Point mutations in a minibinder against phosphinothricin N-acetyltransferase

The starting design is a 66-residue minibinder modelled against phosphinothricin N-acetyltransferase from Bifidobacterium tsurumiense. Nothing here was measured: all structures and outcomes are computational predictions.

Target sequence: MISIERDCYGYVKYRVRTILGMATIRMAQDSDIQAITDIYNQAVSAGGSTADLQPRTIEQRLEWVHSHTPREQYPVMVMEENHQVVAFGSLSRFHPRSGYDGVVELSYYVDESARGHGIATEMVQWLLDEAKHRGHRMATALIFADNAGSIALMEHYGFSRFGLLPRACYDGSRFLDMSYWCKEL

Starting binder sequence: SELARELEREKQKVLAQVAADPKQKSFIFTVRGQRYLLEVNPEFSEEETAEAVREAFADLYEVLSQ

Here is the predicted structure of the unmutated complex.
């Protein structure tokens, strides 16, 4: 386990550390749907990272995976560590009108047990690389404005906030602001 | 050494990422089968980021070569 931090004049210059495990990232298969559903429903239950208020069924998540068509342009992917799915992510069509072709929304979710180990960062890096490889021209992310972790990750990958929709999304008790982020590829 | 050559290859990959996207401040790389996360101060310019990358790889070499 290695962790190196360099500071200068009261602020951090950089930090480098080991990330757990030997993870692989691959296209999602229908056999992954239980894990995808479980991970997604963890985010639903925790709140603050998805607009769905109720847990999704396996059928609903399978329909969601299959709605990512054509899959060559809009993949759903999983990260596997020690033969277990620990994260999933996607590139989704930003808008159905063809003038928006090449603009994708990225999303990612990490299993609770695997958080804090750089998996979200690895998913974002991989999704951006895949978006570029697949010929997309812009990545977007829609993030609750108080989701500091996801916002920091977007900033670390060079996204810029292009919008804020005040009180856009009900979370079960109050309306939350939604922030809108983009990165040219 | 093999360690030094592997670190140099990975450093050049990260530096290429910095040049392609000067706002990127998080980088993942692999040395000896171990994955690492490098996070650079997000307020840094492209030049400062590249320098931090070089310093981080030099520090990692010192630790791994002991």
């Amino acid at each position: 386990m290695i962790s190196i931090e360099r500071d200068c004049y009261g602020y951090v210059k950089y930090r480098v550390r080991t990330i757990l495990g030997m993870a692989t990232i691959r296209m999602a298969q229908d056999s992954d749907i239980q894990a995808i559903t479980d991970i997604y429903n963890q985010a639903v239950s925790a709140g603050g990272s998805t607009a769905d208020l109720q847990p999704r069924t396996i059928e609903q998540r399978l329909e969601w995976v299959h709605s990512h068509t054509p899959r060559e342009q809009y993949p759903v992917m999983v990260m596997e560590e020690n033969h277990q799915v620990v994260a999933f992510g996607s590139l989704s069509r930003f808008h159905p009108r063809s003038g928006y072709d090449g603009v994708v929304e990225l999303s990612y979710y990490v299993d609770e047990s695997a958080r804090g180990h750089g998996i979200a960062t690895e998913m974002v890096q991989w999704l951006l690389d895949e978006a570029k490889h697949r010929g997309h021209r812009m990545a977007t992310a829609l993030i609750f404005a108080d989701n500091a972790g996801s916002i920091a990750l977007m900033e670390h990958y060079g996204f810029s906030r292009f919008g804020l929709l005040p009180r856009a999304c009900y979370d079960g008790s109050r309306f939350l602001d939604m922030s809108y982020w983009c990165k040219e590829l | 050494s093999e360690l030094a050559r592997e670190l140099e290859r990975e450093k050049q990959k990260v530096l290429a990422q910095v040049a392609a996207d000067p706002k990127q401040k998080s980088f993942i790389f692999t040395v000896r089968g171990q994955r690492y996360l490098l996070e650079v101060n997000p307020e840094f310019s492209e030049e400062e980021t590249a320098e931090a990358v070089r310093e981080a790889f030099a520090d990692l070499y010192e630790v791994l070569s002991q």

The binder's second strand pairs with the target strand running from K13 to R17, and the pairing extends to target I19. Its second helix lies against target I2, I4, R6 and Y14, while its first strand and the preceding loop meet target H156 to G158. Each variant carries one binder mutation and is compared with the reference, the best design up to that point.

(1) R35→L. In the second strand, R35 pairs with and packs against target I19, hydrogen-bonds to the backbone of target L20 and G21, and forms a salt bridge with target E122. With leucine here, the binder is predicted to grip more loosely than the reference. No reliable pose emerges. Leucine can supply neither the charge nor the side-chain hydrogen bonds, which probably accounts for the loss.

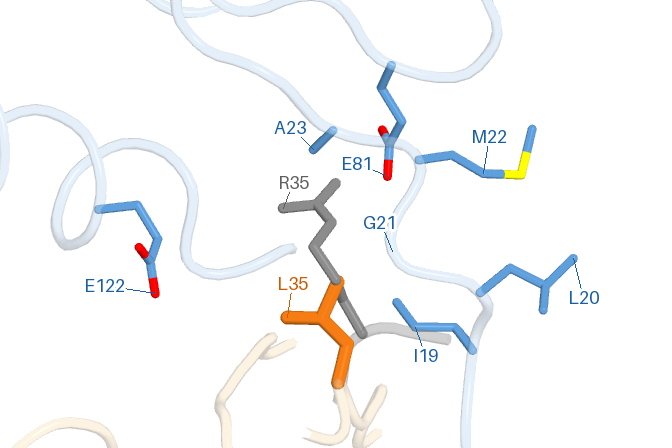
R35→L near target I19, L20, G21 and E122, with the old side chain in gray, the new one in orange and target residues in blue. The close-ups each come from a single predicted structure, whose polar contacts are dashed; a bond that most other predictions lack is treated as absent in the text.

(2) A52→Y. A52, in the second helix, only grazes target Y14. The variant is predicted to enhance affinity and becomes the reference. Y52 packs against target K13 and Y14, and binder P42 gains contact with target H156. The ring seems to cover surface that alanine cannot reach, outweighing lost packing (binder R35 on target E122, binder N41 on target K13) and a lost backbone hydrogen bond from binder E55 to target Y14.

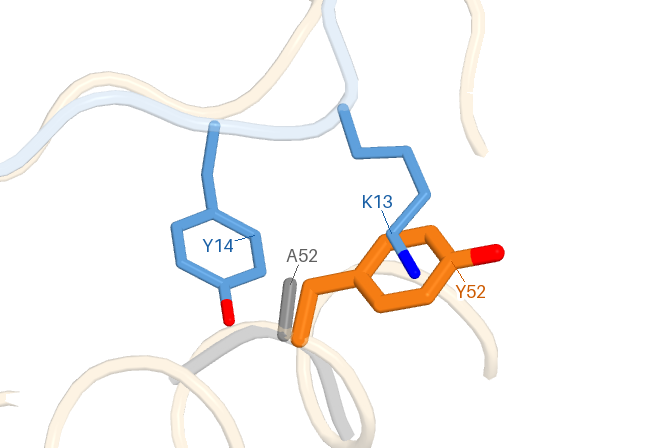
A52→Y beside target K13 and Y14.

(3) V63→W. Near the end of the second helix, V63 rests on target I2 and I4. Per the model, tryptophan probably lowers affinity. W63 touches the same isoleucines, but binder L60 loses its contact with target I2. The large ring may displace a neighbor without reaching anything new.

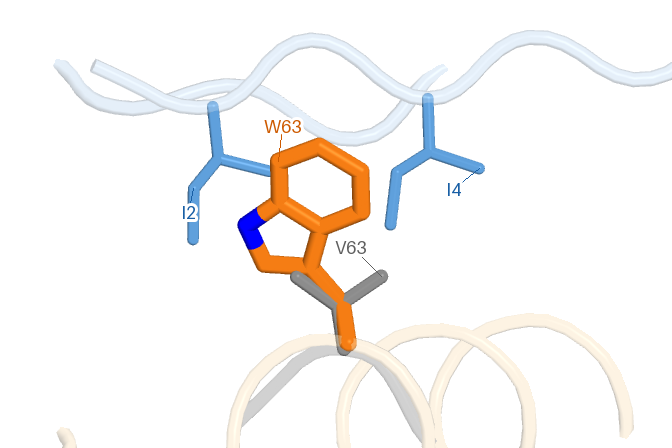
V63→W beside target I2 and I4.

(4) R35→W. In the current reference, R35 retains its contacts with target I19, its hydrogen bond to the target G21 backbone and its salt bridge to target E122. Once tryptophan replaces it, the predicted grip is far looser. The binder again has no dependable placement. Both hydrophobic replacements fare poorly, suggesting that the site needs arginine's charge and polar reach.

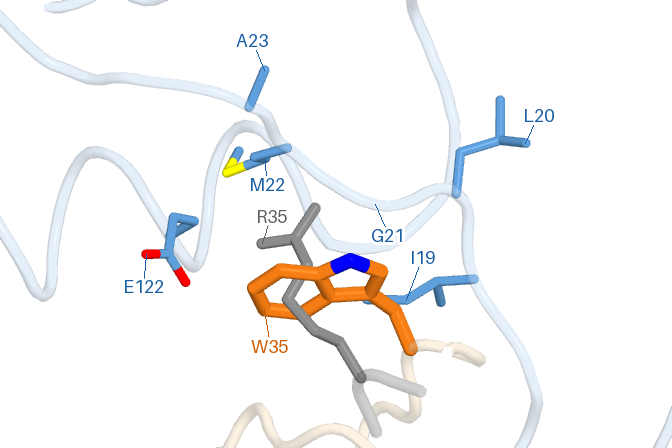
R35→W near target I19, G21 and E122.

(5) E39→M. E39, in the second strand, pairs through its backbone with target R15 and packs against target H156. The prediction marks this variant as strongly affinity-lowering, and the pose becomes uncertain. Methionine is of similar length but uncharged. Target R15 and R17 lie nearby, so the negative charge may matter even though E39 forms no steady salt bridge.

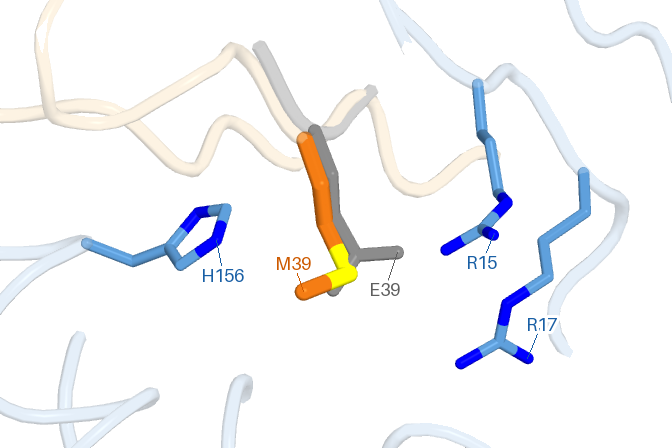
E39→M, laid onto the reference pose, with target R15, R17 and H156.

(6) E39→L. The same glutamate, paired with target R15 and touching target H156, is exchanged for a shorter, branched side chain. According to the model, affinity probably falls sharply. There is no trustworthy pose to inspect. A similar result from two differently shaped nonpolar residues points to the missing carboxylate as the likely cause.

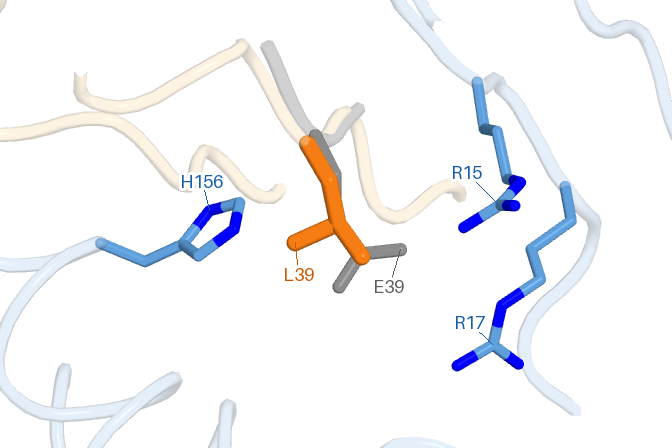
E39→L, laid onto the reference pose, with target R15, R17 and H156.

(7) G33→P. G33 sits in the turn before the second strand and brushes target M22. With proline in place, the binder is expected to hold the target far more loosely. P33 makes no lasting target contact, binder Q34 loses its hydrogen bond to the target I19 backbone, and binder P42 leaves target H156. Proline probably cannot adopt the glycine's backbone shape and so disturbs the adjoining strand.

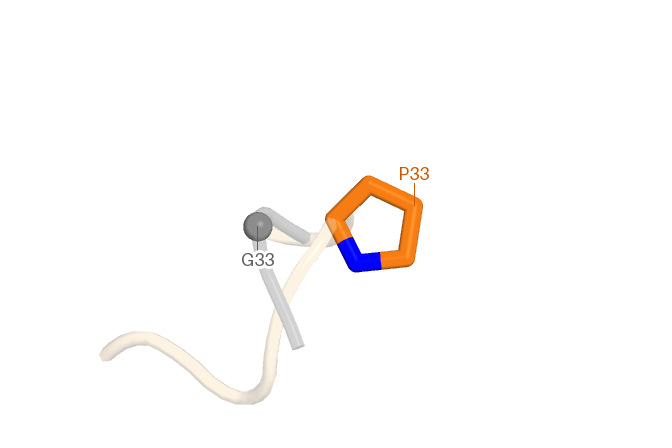
G33→P, with no target residue close enough to be drawn.

(8) E39→D. This mutation shortens the acidic side chain that touches target H156, at the position paired with target R15. The variant is predicted to be affinity-enhancing and is carried forward with Y52. D39 keeps both contacts. Binder Q24 gains a hydrogen bond to target Q125, while binder K25 loses its backbone bond to target H156. Set against methionine and leucine, aspartate supports a preference for negative charge, though the contacts do not clearly explain its advantage over glutamate.

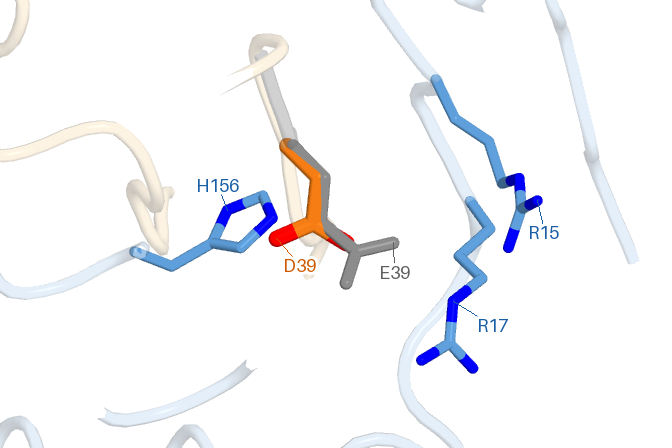
E39→D with target R15, R17 and H156.

(9) K23→G. In the loop before the first strand, K23 packs against target G158. Per the model, glycine probably boosts affinity, and it joins Y52 and D39 in the reference. G23 forms a backbone-to-backbone hydrogen bond with target G158, and binder P42 now also touches target E155. Glycine's flexibility may let the loop settle into a geometry suited to that bond.

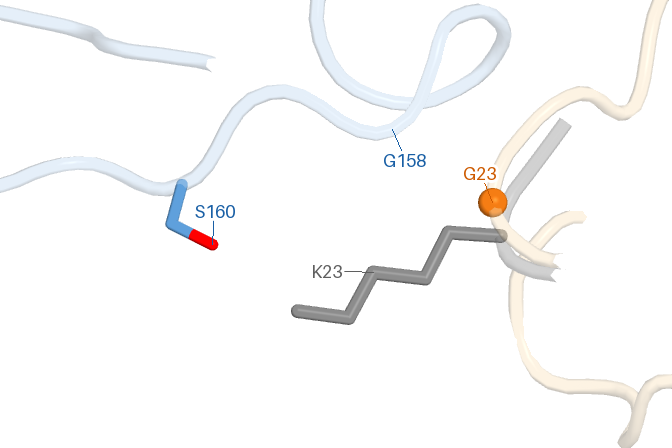
K23→G near target G158 and S160.

(10) E2→R. E2 lies at the start of the first helix and has no persistent contact with the target. After the charge reversal, the predicted grip is about as tight as before, and the reference stands. R2 makes no lasting contact either, as expected for a position outside the interface.

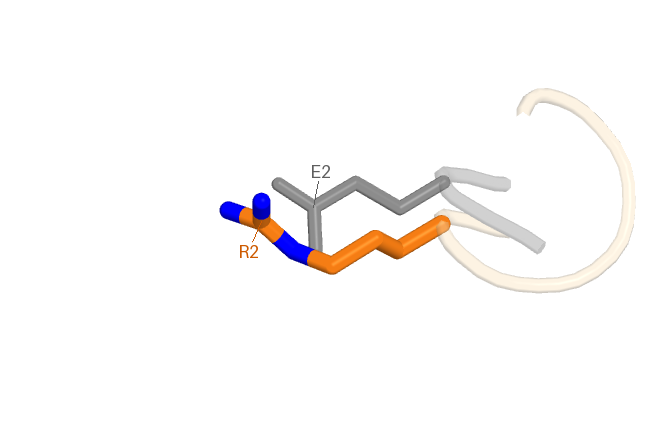
E2→R, with no target residue within drawing range.

(11) P42→Q. P42, in the loop after the second strand, packs against target E155 and H156. The variant is computed to be strongly affinity-lowering. Q42 touches the same residues, and binder E43 even gains packing and a hydrogen bond with target Y11. The contacts therefore do not explain the drop. Proline's rigidity may be what holds this loop in shape.

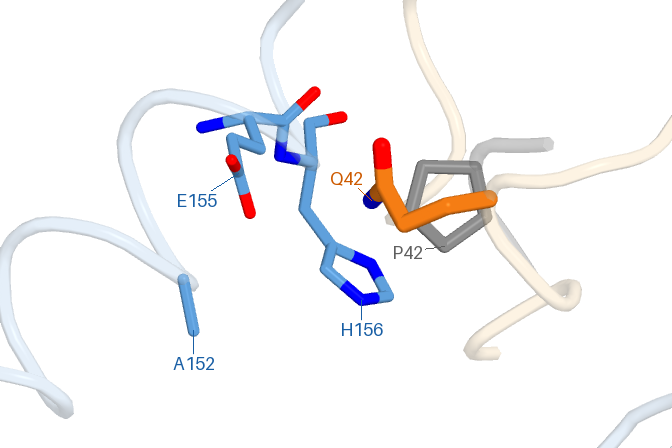
P42→Q with target A152, E155 and H156.

(12) E43→W. The next loop residue, E43, makes only glancing contact with target Y11. The model indicates that tryptophan probably reduces affinity a great deal. W43 finds no stable partner, despite the nearby tyrosine. The contacts offer little explanation, although a large nonpolar ring left exposed could be unfavorable.

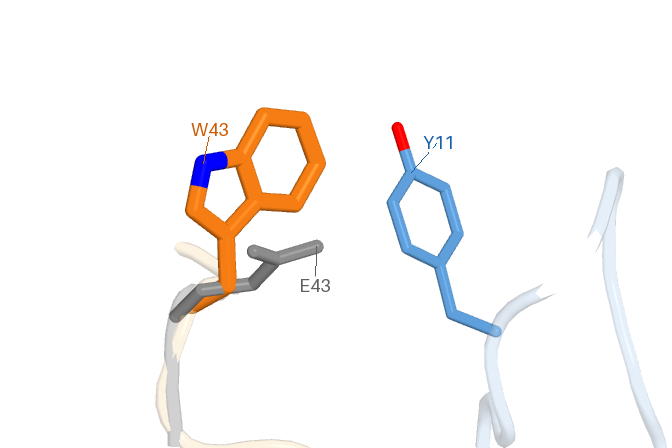
E43→W near target Y11.

(13) D59→E. From the second helix, D59 packs against target I4, forms a salt bridge with target R6 and hydrogen-bonds to target Y14. Once it is lengthened to glutamate, the binder is predicted to grip less tightly. E59 keeps the contacts with target I4 and Y14 but loses the salt bridge. The extra methylene probably moves the carboxylate out of line with target R6.

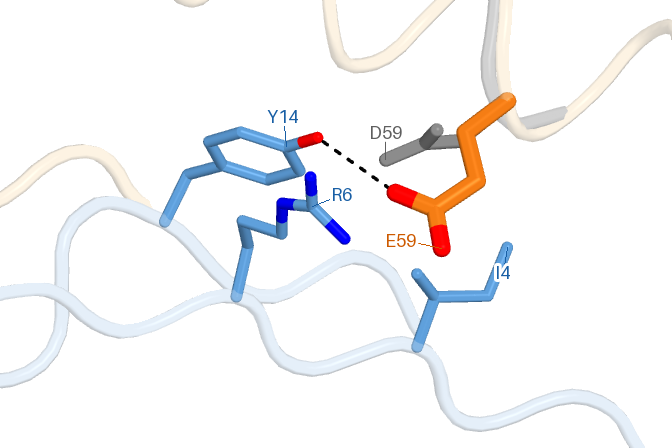
D59→E with target I4, R6 and Y14.

(14) V40→A. V40, at the end of the second strand, lightly touches target K13, Y14 and H156. The variant is predicted to weaken binding greatly, and its position on the target cannot be assigned with confidence. Such faint contacts hardly account for this. Valine favors strands more than alanine does and may also support the binder's own core.

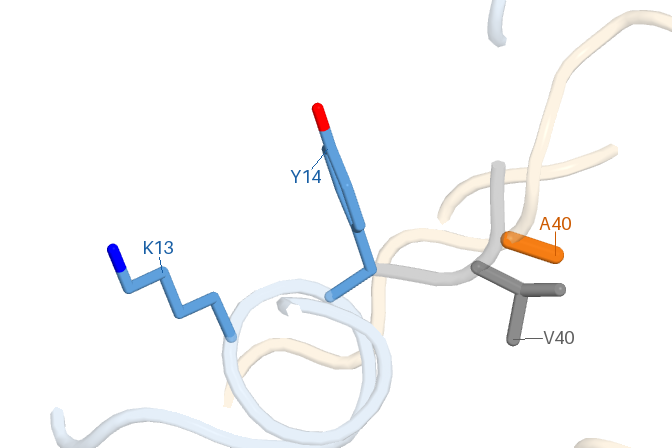
V40→A near target K13 and Y14.

(15) R32→Q. R32, in the turn between the strands, does not consistently touch the target. Per the model, glutamine probably leaves affinity about unchanged, so the reference is retained. Q32 likewise stays clear of the target. Binder L37 loses its packing against target T121, with no evident cost.

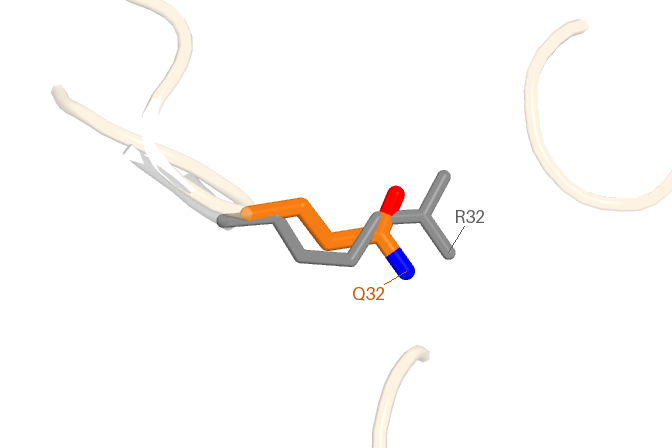
R32→Q, with no target residue near enough to be shown.

The best design combines A52→Y, E39→D and K23→G. It is predicted to bind far better than the starting design, and its interface is modelled with confidence.

Final binder sequence: SELARELEREKQKVLAQVAADPGQKSFIFTVRGQRYLLDVNPEFSEEETAEYVREAFADLYEVLSQ

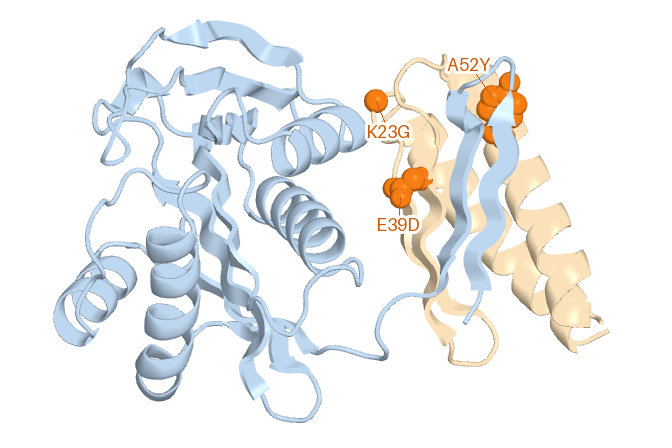
The final complex, with the target in pale blue, the binder in pale orange and the side chains that differ from the start as orange spheres.

The predictions favor a binder that pairs backbone to backbone with target K13, R15, R17 and I19, flanked by well-placed charges. These are arginine at binder position 35, facing target E122, and aspartate at both 39, near target R15 and R17, and 59, facing target R6. An aromatic ring at binder position 52 suits target K13 and Y14. Binder Y36, L38, L60, V63 and L64 cover the nonpolar surface formed by target I2, I4, Y14 and V16, although only position 63 was varied, where valine is preferred to tryptophan. At target H156 to G158, the models favor backbone hydrogen bonds from binder residues 23, 25 and 26, with glycine at 23.

Binder G33, V40 and P42 are best kept, probably for the shape they give the strand and its flanking loops, whereas positions 2 and 32 tolerate the changes tried. The predictions argue against hydrophobic residues at binder positions 35 and 39, a longer acid at 59, and tryptophan at 43 or 63.